# Replacements in a nanobody directed at a Rap1a domain protein

A helical phenylalanine, with charged neighbours on the same helix, marks the site examined here on the Rap1a immunity protein domain-containing protein from Phenylobacterium. The binder is a nanobody (VHH). All structures and binding effects are computed, not measured.

Target sequence: MLWLMALTVVTALPPPVPTHPGFVDAAQLAAICSADGPEAEGPRALCLGYVTGAVDQLLARVPGRRPATVCPPADLTPKAAVDAVMRYARFAATGKGIGAADFVRFALERAYPCPVDRSRR

Starting binder: DVQLVESGGGLVQPGGSLRLSCAASGRTSSIYIMGWFRQAPGKEREFVVAIFGGDQTIDAVSLEGRFTISRDNAKNTVYLQINSLRPEDTAVYYCASSDDEGNSLFFDAEDYDYWGQGTLVTVSS

Here is the predicted structure of the unmutated complex.
């Protein structure tokens, strides 16, 4: 007495957990990194701290991740990383929904690309 | 594979507006980035705007925010809204796509995998 059809329920993956949008967006980062004049010390310190933190996280190893997309020199300085962010900002305006951490990644990927992966061609 | 078909080009007057469409077909679920480029006569192809990661956008600083990209996922279509048209906006407009999530070189045409044939926009003076 086995007339039960095997109902294969294809369970969808859990819905994406809503993510925090991040504390700083790309426009805010560009503004604090561009600060000039006598009151610029505070904003420039924030810029340096944010960029170096974002780069440290970007370079951290994550098991099971895709290959690295940023290949900086071993002697990369915090100033050089900020300079890369500022150079990128001169050519790309930020639109909607770009967080500052992603903007830092984009800038570093342009300034310090990894060697071309032939499997991507 | 992915096919991209642009439409909506034509002749417009300065100060006018135009909306271009790019319909995607084929393996559209793999698309991560959709972008617009343009090539004016005698010039190199240049980046205009891109949409990625769902709703994130990035545009060329030189275009002064006059170019806006949007997406209709139900139709697998992206749109380029061009406002305050100028004679220097005369160009062939190309839609392009990339599957690569790690691609951050949005304004480098060589990083896009698929291209449409282009649609001509002419702004008369």
């Amino acid at each position: 007495m086995l007339w039960l059809m095997a109902l294969t329920v294809v369970t969808a993956l859990p819905p994406p957990v809503p993510t925090h949008p991040g504390f700083v967006d790309a426009a805010q980062l560009a503004a604090i990194c561009s600060a000039d004049g006598p009151e610029a010390e505070g904003p420039r310190a924030l810029c340096l701290g944010y960029v170096t933190g974002a780069v440290d996280q970007l370079l951290a190893r994550v098991p099971g991740r895709r290959p690295a997309t940023v290949c900086p020199p071993a002697d990369l300085t915090p100033k050089a990383a900020v300079d890369a962010v500022m150079r990128y900002a001169r050519f790309a305006a930020t639109g909607k929904g770009i967080g500052a951490a992603d903007f830092v990644r984009f800038a570093l990927e342009r300034a310090y690309p990894c060697p071309v992966d032939r499997s991507r061609r | 594979d992915v096919q991209l078909v642009e439409s909506g080009g034509g002749l417009v007057q300065p100060g006018g507006s135009l909306r271009l469409s790019c319909a995607a077909s084929g393996r559209t679920s793999s698309i991560y980035i959709m972008g617009w480029f343009r090539q004016a006569p005698g010039k190199e192809r240049e980046f205009v705007v891109a949409i990625f990661g769902g709703d994130q956008t990035i545009d060329a600083v030189s275009l002064e925010g006059r170019f806006t990209i949007s997406r209709d996922n139900a139709k697998n279509t992206v749109y380029l809204q061009i406002n305050s048209l100028r004679p220097e906006d005369t160009a062939v407009y190309y839609c392009a796509s990339s599957d690569d999530e790690g691609n951050s070189l949005f304004f480098d045409a060589e990083d896009y995998d698929y291209w449409g044939q282009g649609t001509l926009v002419t702004v008369s003076s």

Numbering is sequential along each chain, not by antibody convention. Each mutant carries binder replacements made on the baseline, the best design so far, and is compared with it.

## D to N at position 59, F to Y at position 106

Predicted affinity for this mutant is compromised. Neither it nor the starting binder docks convincingly, so contacts cannot explain the decline.

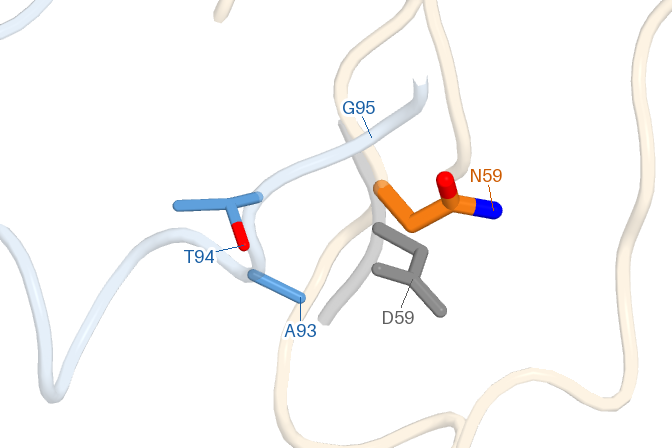
D to N at position 59 near target A93 and G95, with the old side chain gray, the new orange and target residues blue. Here and below, any dashes link polar atoms that lie close in one sampled model; the text goes by what most predictions agree on, which may be fewer bonds.

## Q to S at position 56, L to E at position 105

According to the model, this pair likely diminishes binding. It shortens a CDR2 side chain and adds charge to CDR3, but placement remains too uncertain to interpret.

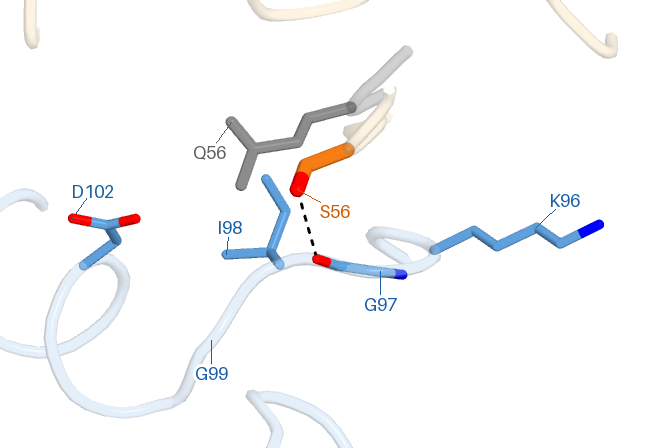
Q to S at position 56 near target G97 and I98.

## D to F at position 59

With F59, the complex is expected to be more stable, and this mutant becomes the baseline. A credible pose appears, with this CDR2 residue against target G95 and hydrogen-bonded, backbone to backbone, to target A93. That bond needs no particular side chain, so the benefit may come from exchanging a charge for nonpolar surface.

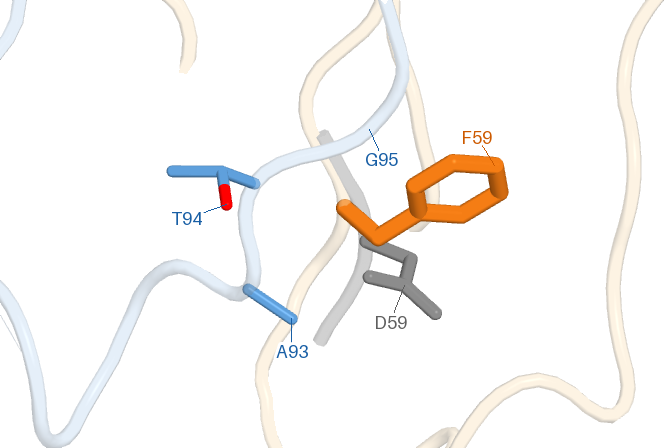
D to F at position 59 near target A93 and G95.

## S to W at position 29, D to Y at position 55

This mutant is predicted to bind far more loosely than the baseline. Binder S29 in CDR1 only grazes target T11 and A12, whereas D55 in CDR2 forms a salt bridge with target K96. The mutant has no reliable pose, perhaps through lost charge pairing or added bulk.

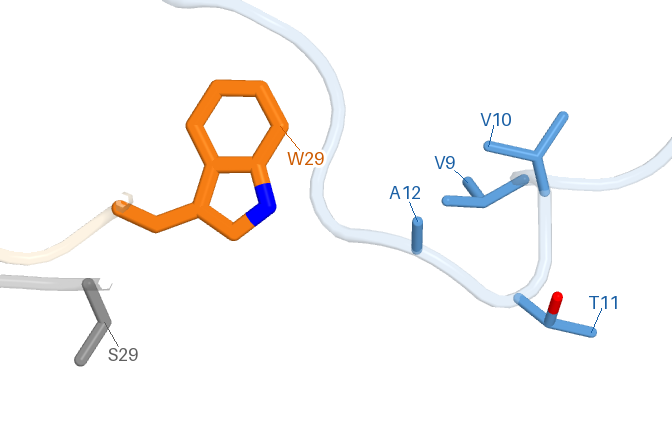
S to W at position 29 near target T11 and A12.

## E to D at position 101, N to R at position 103

Introduced together, these CDR3 replacements greatly improve modelled binding and are carried forward. Neither old residue has a steady contact; now D101 brushes target R66 and R103 rests on target T69. Binder S104 gains hydrogen bonds to target R105 and E109, although binder V61 leaves target A92. The loop may be better seated, but neither replacement can be credited alone.

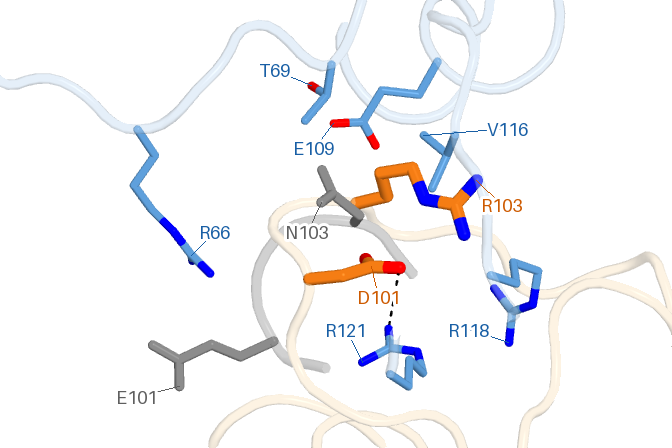
E to D at position 101 and N to R at position 103 near target R66 and T69.

## S to P at position 104, F to L at position 106

Compared with the baseline, this pair is predicted to reduce affinity sharply. P104 touches target E109 but loses serine's hydrogen bonds to R105 and E109. Binder F106 lies against target F106, a contact leucine does not hold, and the pose shifts.

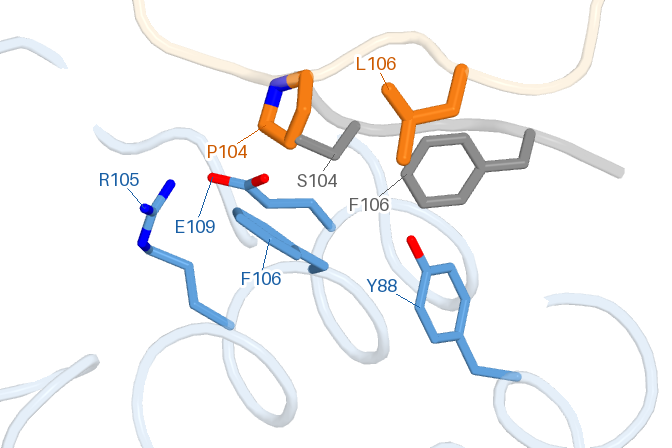
S to P at position 104 and F to L at position 106 near target R105, F106 and E109.

## F to L at position 106, D to Q at position 113

Computed affinity for this mutant is severely compromised. Leucine again loses target F106, while position 113 goes from no steady contact to skimming target R121. The lost aromatic packing seems the likelier cause.

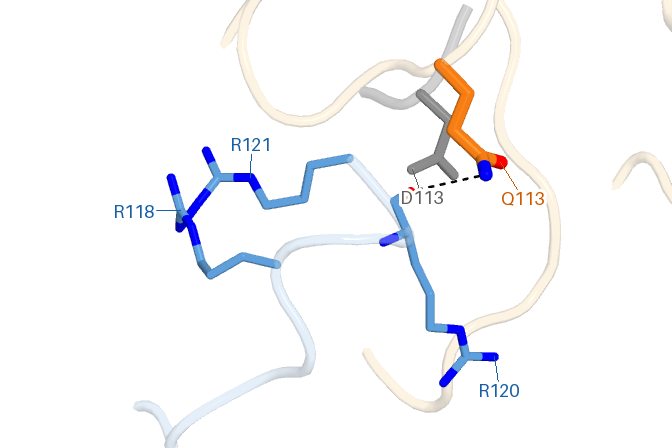
D to Q at position 113 near target R121.

## L to F at position 105, F to M at position 106

The model indicates that this pair likely diminishes binding greatly. Binder position 105 switches from target E109 to target F106, while M106 finds no lasting partner. A ring one position earlier apparently cannot substitute for the original.

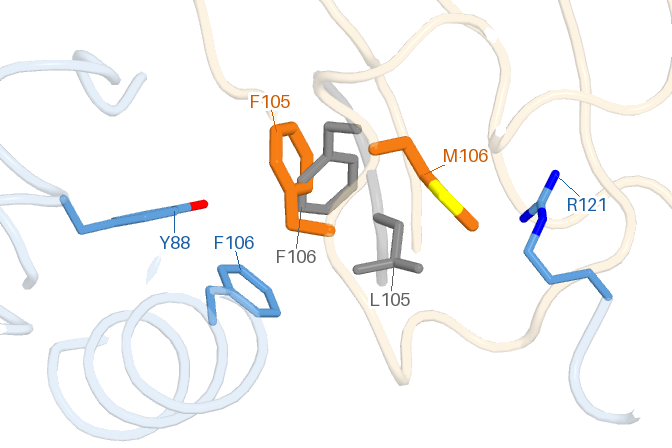
L to F at position 105 and F to M at position 106 near target F106, with the old binder overlaid on the new pose.

## D to Q at position 55, D to V at position 113

If the binder acquires both, the complex is expected to be less stable. Position 55 still grazes target K96, and position 113 remains unengaged. Contacts do not explain the loss, though removing two negative charges may weaken attraction to nearby basic residues.

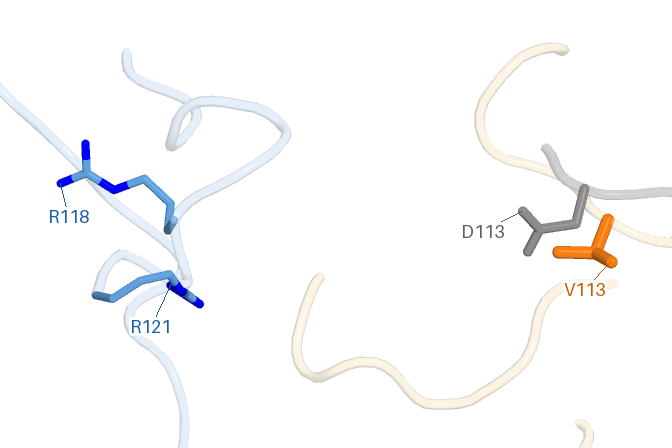
D to V at position 113 near target R118 and R121.

## S to P at position 104

This single mutant is modelled as a far looser binder. Proline keeps contact with target F106 but loses the hydrogen bonds to target R105 and E109, and binder L105 also leaves E109. Proline has neither a hydroxyl nor a backbone NH, which plausibly explains the cost.

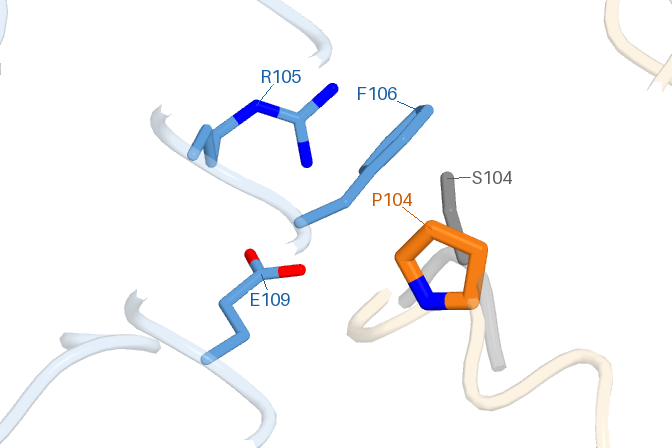
S to P at position 104 near target R105 and E109, with the old binder overlaid on the new pose.

## I to T at position 33, F to V at position 107

In this binder, the pair improves predicted binding and joins the baseline. Position 33 in CDR1 has no steady contact either way. V107 keeps target Y88 and F91 and exchanges A92 for R110. The pose shifts, bringing framework F47 onto target F91 while CDR2 gains packing and loses two hydrogen bonds. The smaller valine may permit this reseating, but its effect is not isolated.

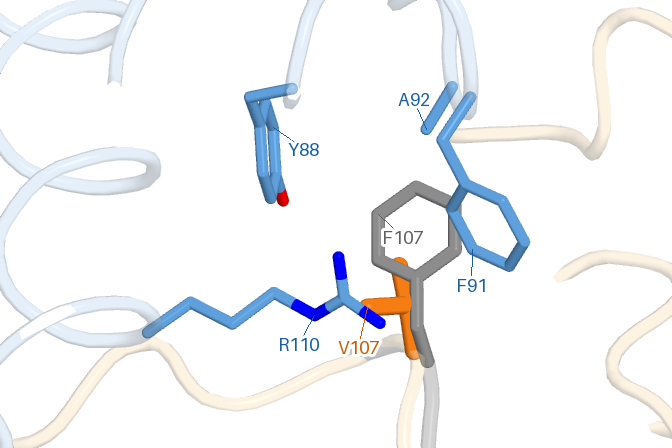
F to V at position 107 near target Y88, F91 and R110.

## F to M at position 52, F to T at position 106

Relative to the baseline, these replacements are predicted to reduce affinity greatly. Binder F52 spans target I98 and F106, whereas methionine reaches only F106. T106 loses target F106 altogether. Both changes probably leave this hydrophobic patch less covered.

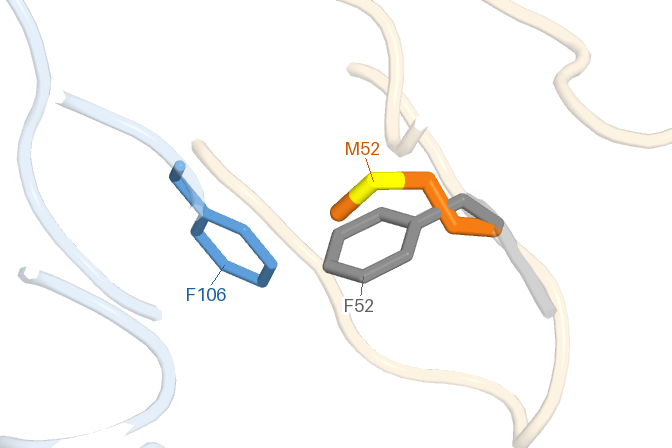
F to M at position 52 near target F106, with the old binder overlaid on the new pose.

## T to Q at position 57, F to I at position 106

Predicted affinity is compromised here. Q57 keeps the backbone bond to target G95 and adds one to K96, and I106 still touches target F106. The added contacts do not explain a decline; isoleucine may fit less well than a flat ring.

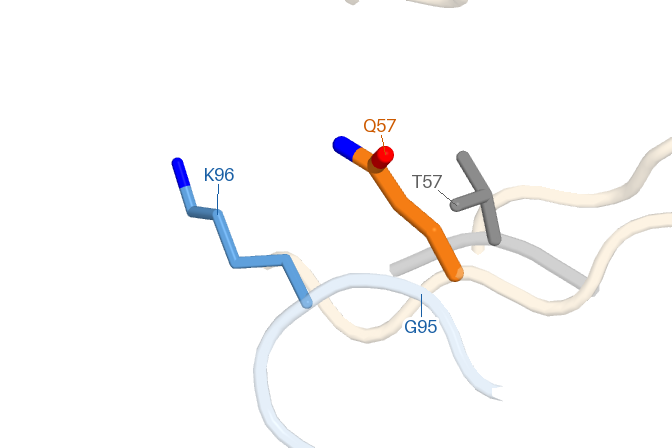
T to Q at position 57 near target G95 and K96.

## F to R at position 59, V to Y at position 107

By the model's account, this pair likely weakens binding severely. Baseline F59 meets target A93, and V107 meets target Y88, F91 and R110, but the mutant cannot be placed reliably. The new charge, the larger ring or both may be responsible.

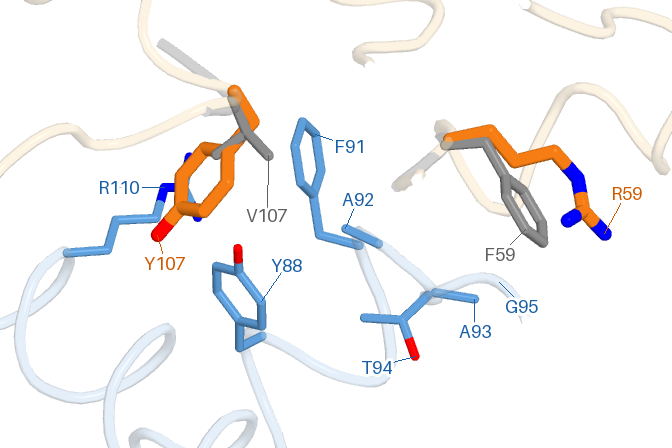
F to R at position 59 and V to Y at position 107 near target F91 and A93, with the mutant overlaid on the earlier pose.

## S to P at position 104

With proline in the updated baseline, the complex is expected to be far less stable. P104 lies against target E109, but both of serine's hydrogen bonds vanish again. New CDR2 hydrogen bonds apparently do not compensate.

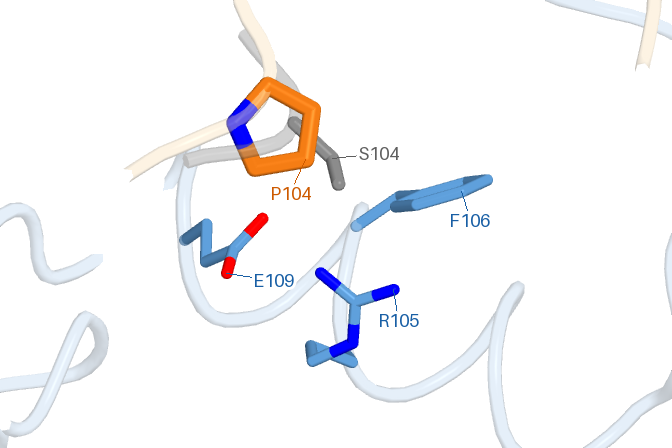
S to P at position 104 near target R105, F106 and E109.

## I to W at position 58

The W58 mutant is computed to bind much more loosely. Isoleucine nestles among target Y88, A92 and T94, while tryptophan yields no dependable pose, suggesting too little room for an indole.

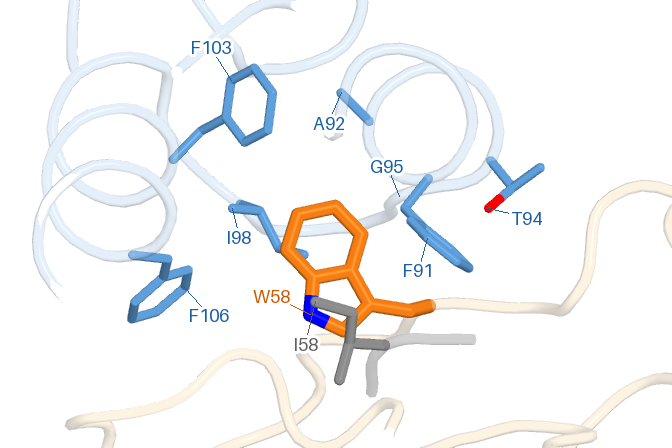
I to W at position 58 near target A92 and T94.

## T to M at position 57, D to G at position 111

Once introduced, these replacements improve predicted binding and are retained. M57 keeps the backbone bond to target G95, and position 111 stays unengaged, so the benefit may be indirect. Binder Q56 and S104 gain hydrogen bonds to target G97 and E109, respectively, and binder D108 settles against target R110.

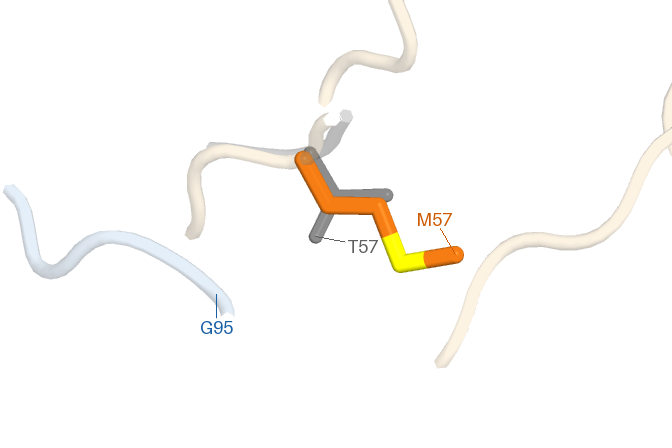
T to M at position 57 near target G95.

## R to L at position 103, S to G at position 104

Against the baseline, this pair is predicted to reduce affinity. L103 rests on target T69, which arginine now only brushes. G104 keeps the backbone bond to target E109 but loses serine's side-chain bonds and its contact with target F106. The surviving bond may explain why this loss is milder than with proline.

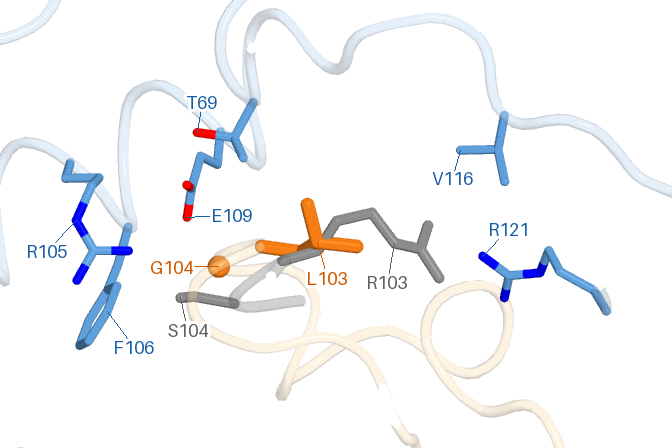
R to L at position 103 and S to G at position 104 near target T69, R105 and E109.

## The best design and what the target favors

The best design carries T33, M57, F59, D101, R103, V107 and G111. It has a confidently modelled interface and is predicted to bind far better than the start.

Final binder: DVQLVESGGGLVQPGGSLRLSCAASGRTSSIYTMGWFRQAPGKEREFVVAIFGGDQMIFAVSLEGRFTISRDNAKNTVYLQINSLRPEDTAVYYCASSDDDGRSLFVDAEGYDYWGQGTLVTVSS

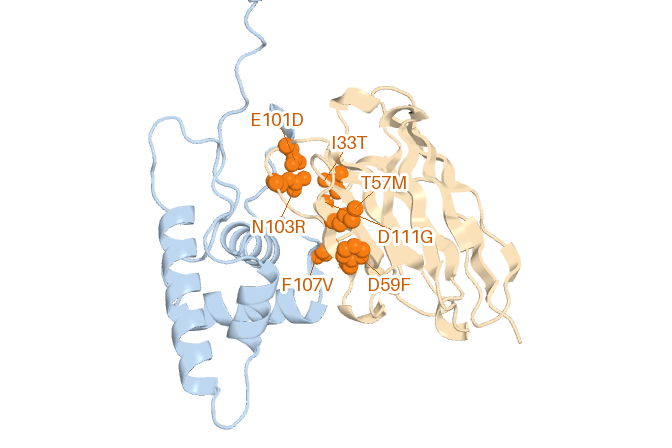
The final complex, with the target pale blue, the binder pale orange and side chains differing from the start as orange spheres.

The predictions favor a binder that pairs its backbone at positions 57, 59 and 61 with target G95, A93 and F91, with phenylalanine at 59 and a moderately sized aliphatic residue at 58. They favor F52 and F106 over target F106, and a compact V107 beside target Y88 and F91, although these preferences rest on double mutants. On the charged helix, they favor serine at 104, hydrogen-bonded to target R105 and E109, and the final model adds a salt bridge from binder D108 to target R110.

The predictions most clearly disfavor proline at 104 and tryptophan at 58, and every mutant that replaces binder F106 also fares worse.